The starting design was a 125-residue nanobody set against ErpA, an iron-sulfur cluster insertion protein from Francisella tularensis subsp. tularensis. All structures and outcomes here were computed rather than measured, with each mutation judged by how a structure prediction model rated the interface.

Target sequence: MSEVVQSVDPINFTEAASLKVKELIEEEGDNSLSLRVYITGGGCSGFQYAFAFDNEVKEDDMVITKNGVRLLVDSMSFQYLVGADVDYKDDVEGAYFVIRNPNAKTTCGCGSSFSV

Starting nanobody: QVQLQESGGGLVQAGGSLRLSCTTSGFSIRSNVLSWFRQAPGEEREFVGAIDTLINRIDYADSVKGRFTISRDNAKNTFYLQMNSLKTEDTAVYYCAAGRVHPEYAYRPEEWAYWGQGTQVTVSS

Predicted starting complex, target first:
Amino acid sequence: MSEVVQSVDPINFTEAASLKVKELIEEEGDNSLSLRVYITGGGCSGFQYAFAFDNEVKEDDMVITKNGVRLLVDSMSFQYLVGADVDYKDDVEGAYFVIRNPNAKTTCGCGSSFSV
Amino acid sequence: QVQLQESGGGLVQAGGSLRLSCTTSGFSIRSNVLSWFRQAPGEEREFVGAIDTLINRIDYADSVKGRFTISRDNAKNTFYLQMNSLKTEDTAVYYCAAGRVHPEYAYRPEEWAYWGQGTQVTVSS
Repeated sequence: MSEVVQSVDPINFTEAASLKVKELIEEEGDNSLSLRVYITGGGCSGFQYAFAFDNEVKEDDMVITKNGVRLLVDSMSFQYLVGADVDYKDDVEGAYFVIRNPNAKTTCGCGSSFSV
Repeated sequence: QVQLQESGGGLVQAGGSLRLSCTTSGFSIRSNVLSWFRQAPGEEREFVGAIDTLINRIDYADSVKGRFTISRDNAKNTFYLQMNSLKTEDTAVYYCAAGRVHPEYAYRPEEWAYWGQGTQVTVSS
């Protein structure tokens, strides 16, 4: 009996990012919340990443779970984020979520805008 | 429970400047996104700009780009709207808001859960 079933998360929800999301959700006291990552228009490069906390998981969301918290990506945004890291930096320059996206041709210095 | 309080409004001549402050208290996961709206008499509330501190991003309405600047003082739980090169059409009650759920609906007043009482800005010619 041989079966090759591989489930690889197409988006890397990093340890640092998942732990920060967990901290925020625990402080809010609402475990129904998930972090949603969107792609929207605008910004210096034509597209922008957007982050929101959402009570709802939609039928065709990509759901990635790490450390007991969920990252949601809608089906339209997913095609732009395959292979990306959703990370959290906390250093002398500041503390905020970042996207590292191998599909981006250009990225603003802040990391919140890109082009393809 | 999140509470917001604006200050710094007043009367100013066209071409002048004003800085508005919004002080926040309480906690909500959504209070990491803060915005300014304005409402002229007989008009609906109009988006001015927003700061999202989770991803270090600031957005402005086209009508104010290059003239208005949003900033934040982390130590004081206060964010600011610096308004330069003011025009008579900037006359409005200015509100700060928090608690946006969906970034794509940021221009909609109903998307924002928490509001201040507003501060009047009057620009005379």

Residues are numbered sequentially along each chain, not by an antibody scheme. All three of the nanobody's binding loops touched the target. In CDR1, Phe27 and Ile29 lay against an ErpA helix, with Ile29 tucked among the target's Leu24, Ile25, Glu28, Leu33 and Phe53. In CDR2, Leu54, Ile55 and Asn56 covered aromatic residues on ErpA's strands, while Arg57 hydrogen-bonded to the target's Gln48 and the backbone of its Tyr49. CDR3 rested Pro103 on ErpA's Tyr38 and Ala50. Each variant was built on and compared with the best design so far, called the reference.

The first variant, Ser28→Arg/Arg57→Gln, was predicted to be deleterious. In CDR1, Ser28 had only grazed ErpA's Glu28, whereas arginine packed against it and hydrogen-bonded to the neighbouring Glu27 backbone. In CDR2, the shorter glutamine gave up the bonds to the target's Gln48 and Tyr49 for one to Ser112. The nanobody also shifted, and its Ile29 lost hold of ErpA's Leu24 and Glu28. Either mutation could have been responsible.

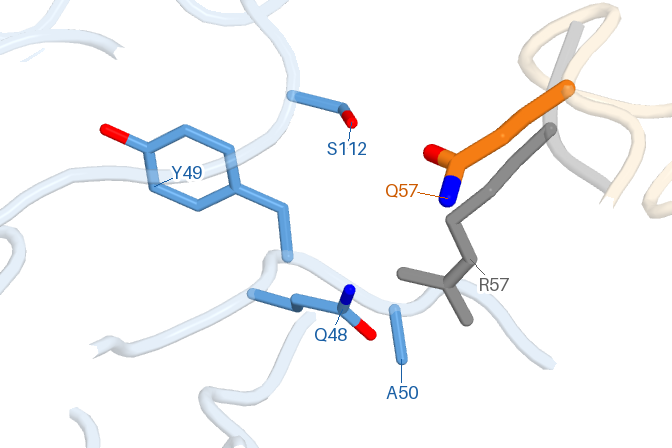
Arg57→Gln, with the old side chain in gray, the new one in orange, and the target's Gln48, Tyr49, Ala50 and Ser112 in blue. These views use one predicted model apiece and draw its polar contacts as dashes; the description keeps to bonds found in a majority of the models.

Ser28→Tyr alone came out as slightly deleterious in the prediction. The ring lay against ErpA's Glu28, but the binder's adjacent Ile29 lost its backbone hydrogen bond to that residue, and the binder's Arg30 changed partners. The added packing may not have repaid the disturbance to the loop.

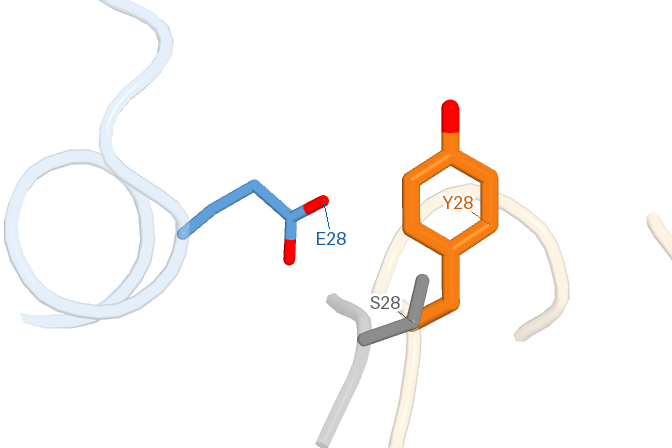
Ser28→Tyr beside the target's Glu28.

Ser31→Leu, also in CDR1, was predicted to be beneficial and became the reference. Neither side chain kept up any contact with ErpA. Its neighbours gained some, however: Arg30 packed against the target's Leu33, and Asn32 hydrogen-bonded to the backbone of the target's Phe51. Replacing a small polar residue with a larger hydrophobic one may have helped by changing how the loop sat.

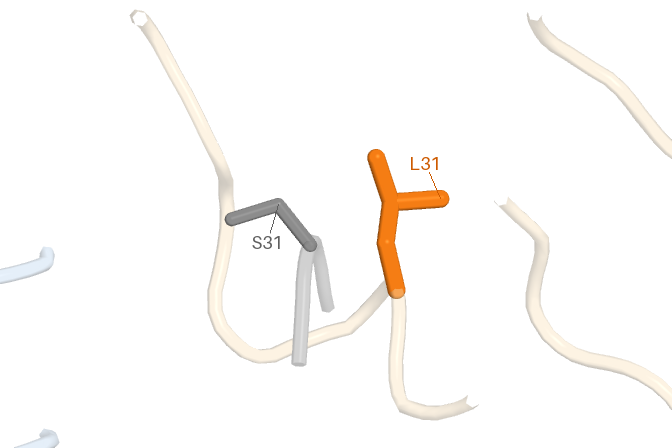
Ser31→Leu, with no target residue near enough to draw.

The model predicted Ile55→Trp, in CDR2, to be deleterious. Isoleucine had sat against ErpA's Tyr49, Phe51 and Ser112, and tryptophan kept these while reaching Phe97 and Val98 too. Meanwhile the binder's Arg57 lost its hydrogen bonds to the target's Gln48 and Tyr49. Hydrogen bonds need precise geometry, and the bulky ring plausibly bought its extra packing at their expense.

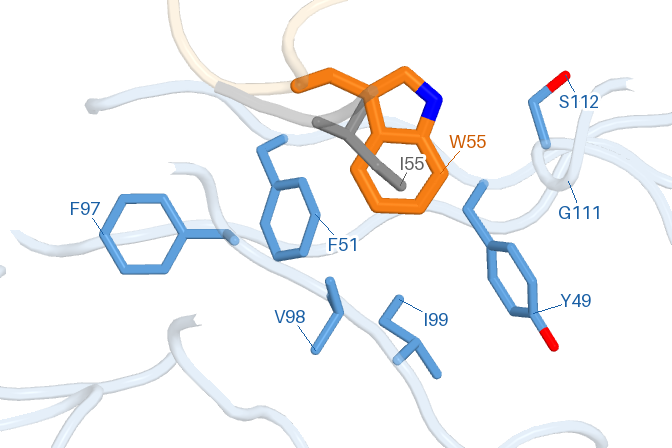
Ile55→Trp among target residues including Tyr49, Phe51, Phe97, Val98 and Ser112.

Val33→Ala/Ala113→Asp paired a CDR1 mutation with one in CDR3. It was predicted to be beneficial, and both were carried forward. Neither position touched ErpA consistently, before or after. Elsewhere, the binder's Glu104 gained a hydrogen bond to the target's Thr40, while its Asn32 lost the bond to ErpA's Phe51. An indirect adjustment of the loops is possible, but the contacts do not show which mutation mattered.

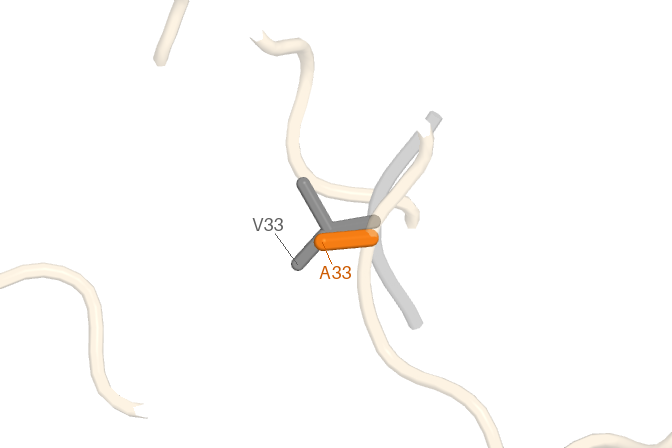
Val33→Ala, with no target residue within drawing range.

For His102→Leu, in CDR3, the prediction was deleterious. Histidine had leaned on ErpA's Tyr38, while leucine found no lasting partner. The loss extended along the loop, as Pro103 came away from the target's Thr40 and Ala50 and Glu104 lost its bond to Thr40. Histidine may have helped hold this stretch in place in a way that leucine could not.

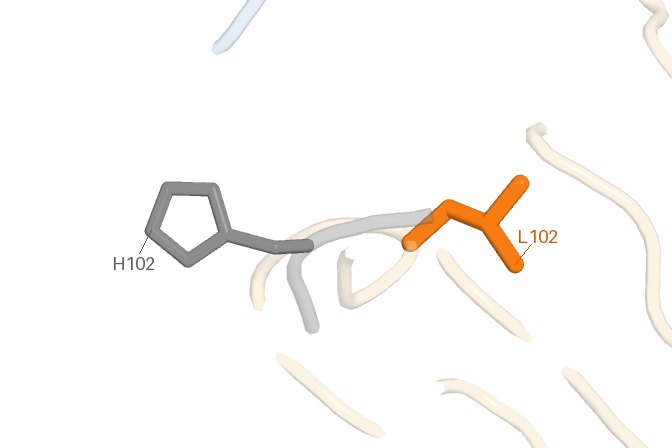
His102→Leu, with the old binder laid onto the new pose and no target residue close enough to show.

Gly99→Ser, earlier in the same loop, was predicted to be slightly deleterious. Neither residue engaged the target, yet the binder's Pro103 again lost its seat on ErpA's Thr40 and Ala50. Glycine allows backbone shapes that other residues resist, so even a small side chain might have altered the path of CDR3.

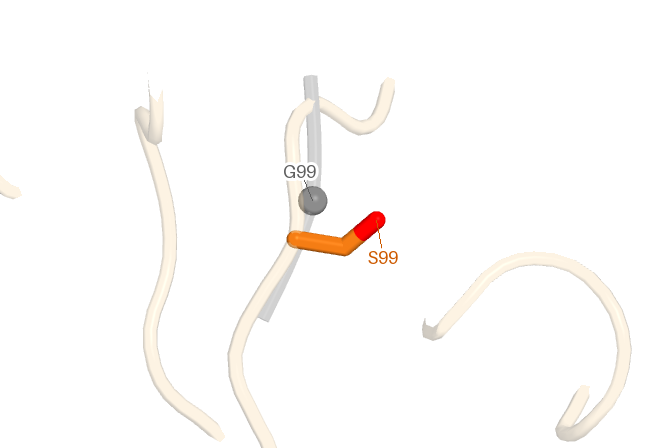
Gly99→Ser, with no target residue nearby to draw.

Next came Ile55→Leu/His102→Lys, which the model rated deleterious. Leucine spread from ErpA's Phe51 onto Tyr49 and Ala50, and lysine preserved the contact with the target's Tyr38. The binder's Glu104 stopped packing against ErpA's Gly41, but otherwise the contacts offer little explanation, and the two mutations cannot be separated.

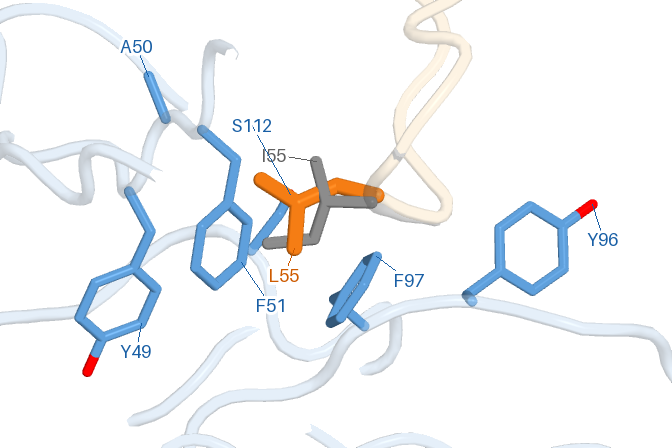
Ile55→Leu with the target's Tyr49, Ala50, Phe51, Tyr96, Phe97 and Ser112.

Thr53→Val/Pro109→Thr/Trp112→Tyr was predicted to be slightly beneficial, and all three mutations entered the reference. In CDR2, valine replaced threonine's hydroxyl with a methyl group and just brushed ErpA's Ala95. The two CDR3 positions had no stable target contact in either form. The binder's Ile55 gained packing against the target's Tyr49, as did its Arg57 against Gln48, although its His102 left ErpA's Tyr38. A snugger CDR2 could account for the small gain.

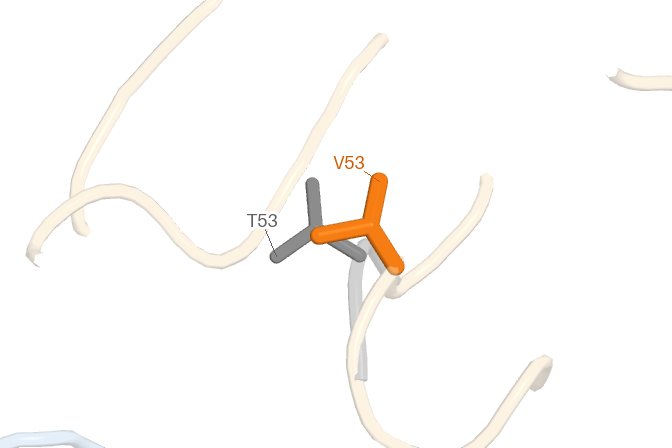
Thr53→Val, with no target residue close enough to be drawn.

Asn56→Met/Arg57→Gln/Pro103→Val had a deleterious predicted effect. Methionine lay on ErpA's Tyr96, just as asparagine had. Glutamine hydrogen-bonded to the target's Gln48 and Ser112 but lacked arginine's bond to the Tyr49 backbone. In CDR3, valine touched ErpA's Gln48 instead of Thr40 and Ala50, and the binder's Ile55 also lost some packing. Arginine's reach and proline's rigidity may both have been missed.

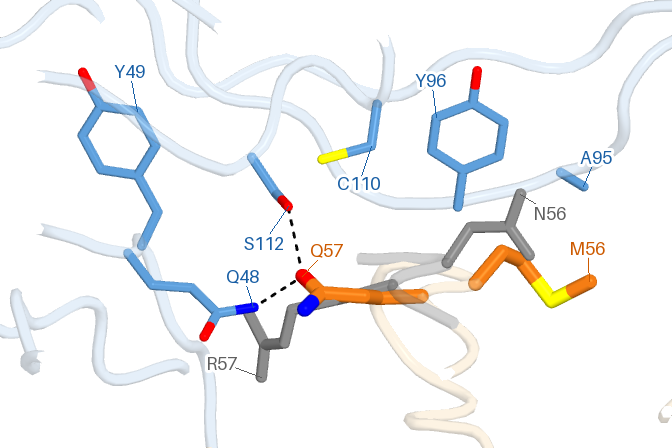
Arg57→Gln and Asn56→Met near target residues including Gln48, Tyr49, Tyr96 and Ser112.

Asn32→Trp/Leu54→Trp/Arg100→Tyr put an aromatic residue in each loop and was predicted to be strongly deleterious. Where asparagine had only skimmed ErpA's Phe51, Trp32 covered the target's Tyr38, Ala50, Phe51 and Ala52. Trp54 kept leucine's contacts and added packing against ErpA's Leu24 and Phe97. Tyr100 rested on the target's Ala52 but surrendered arginine's hydrogen bond to the Phe53 backbone, and the binder's Arg30 lost its salt bridges to ErpA's Glu28 and Asp30. As with Ile55→Trp, more hydrophobic contact seems to have been a poor trade for polar interactions.

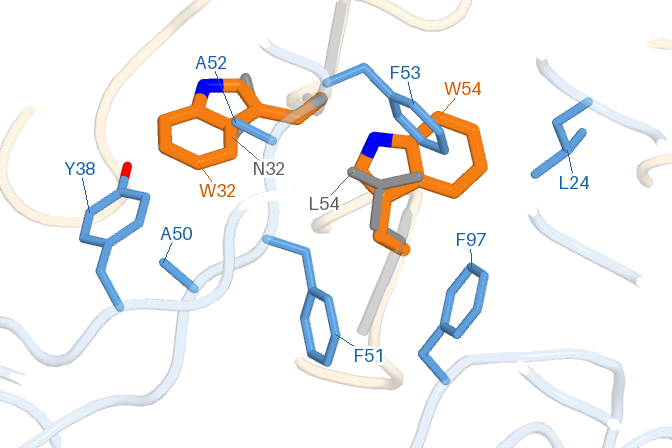
Leu54→Trp and Asn32→Trp against target residues including Leu24, Tyr38, Phe51, Phe53 and Phe97.

Ser28→Lys was predicted to be neutral, so the reference kept serine. By now that serine was hydrogen-bonded to ErpA's Glu28. Lysine hardly met the glutamate despite its opposite charge, and the binder's Arg30 lost its salt bridge there. Gains elsewhere, including a hydrogen bond from the binder's Asn56 to the target's Tyr96, may have evened things out.

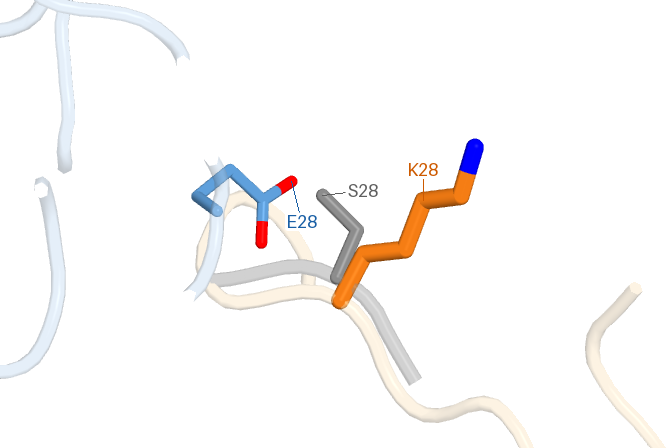
Ser28→Lys next to the target's Glu28.

With Leu54→Ile/Arg57→Gln, both in CDR2, the predicted effect was strongly deleterious. Isoleucine retained the packing against ErpA's Phe51 and Phe53 and the backbone hydrogen bond with Phe97. Glutamine bonded only to the target's Ser112, leaving Gln48 and Tyr49, and the binder's Ile55 slipped off Tyr49 and Ser112. This echoed the earlier variants carrying Gln57, though isoleucine's branching close to the backbone may have added to the cost.

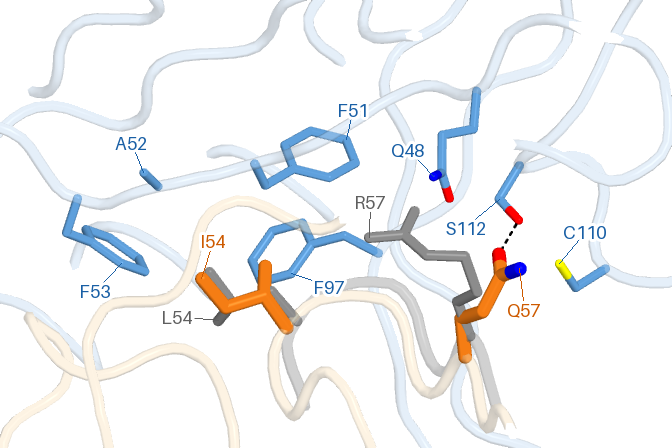
Leu54→Ile and Arg57→Gln with target residues including Gln48, Phe51, Phe53, Phe97 and Ser112.

Thr109→Pro restored an original CDR3 residue and was neutral in the prediction, so Thr109 stayed. Neither residue held a contact with ErpA, although the binder's His102 and Pro103 both settled onto the target's Tyr38. This suggests that the earlier slight gain owed more to Thr53→Val, Trp112→Tyr or both, and that touching Tyr38 was not decisive in itself.

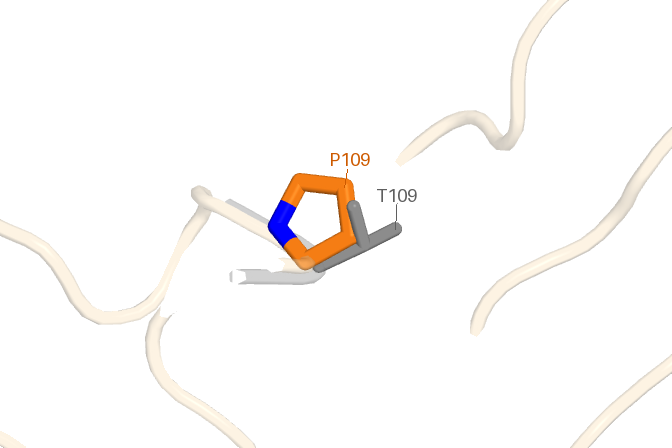
Thr109→Pro, with no target residue in drawing range.

The best design overall carried Ser31→Leu/Val33→Ala/Thr53→Val/Pro109→Thr/Trp112→Tyr/Ala113→Asp. It was predicted to be far better than the start, and its interface was modelled with confidence.

Final nanobody: QVQLQESGGGLVQAGGSLRLSCTTSGFSIRLNALSWFRQAPGEEREFVGAIDVLINRIDYADSVKGRFTISRDNAKNTFYLQMNSLKTEDTAVYYCAAGRVHPEYAYRTEEYDYWGQGTQVTVSS

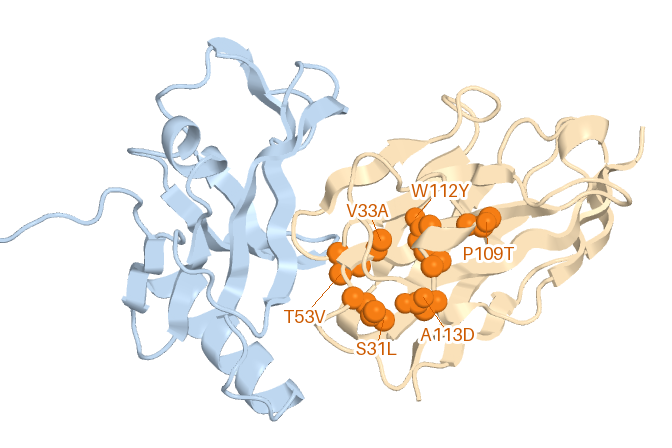
The final complex, with ErpA in pale blue, the nanobody in pale orange and the side chains that differ from the start as orange spheres.

Against ErpA, the predictions favored a moderately sized hydrophobic centre with polar contacts around it. The binder's aliphatic Ile29 fitted between the target's helix and Phe53, while its Leu54 and Ile55 covered the aromatic strand surface around ErpA's Phe51, with Leu54 also pairing backbones with the target's Phe97. Long, positive side chains suited the surroundings: Arg30 for ErpA's acidic Glu28 and Asp30, Arg57 for its Gln48 and Tyr49 backbone, and Arg100 for its Phe53 backbone. Small polar residues sufficed at binder positions 28 and 56. In CDR3, the favored arrangement set the rigid Pro103 on the target's Thr40 and Ala50, with Glu104 hydrogen-bonding to ErpA's Thr40 and Gly41.

The predictions disfavored tryptophan at binder position 55, several new aromatics at once, and mutations at Gly99 or His102 that loosened the CDR3 contacts. Every variant containing Arg57→Gln also fared worse, though that mutation was never tested alone. All the predicted gains came from positions that touched ErpA little or not at all, which favors keeping the contact residues and tuning the loop residues that support them.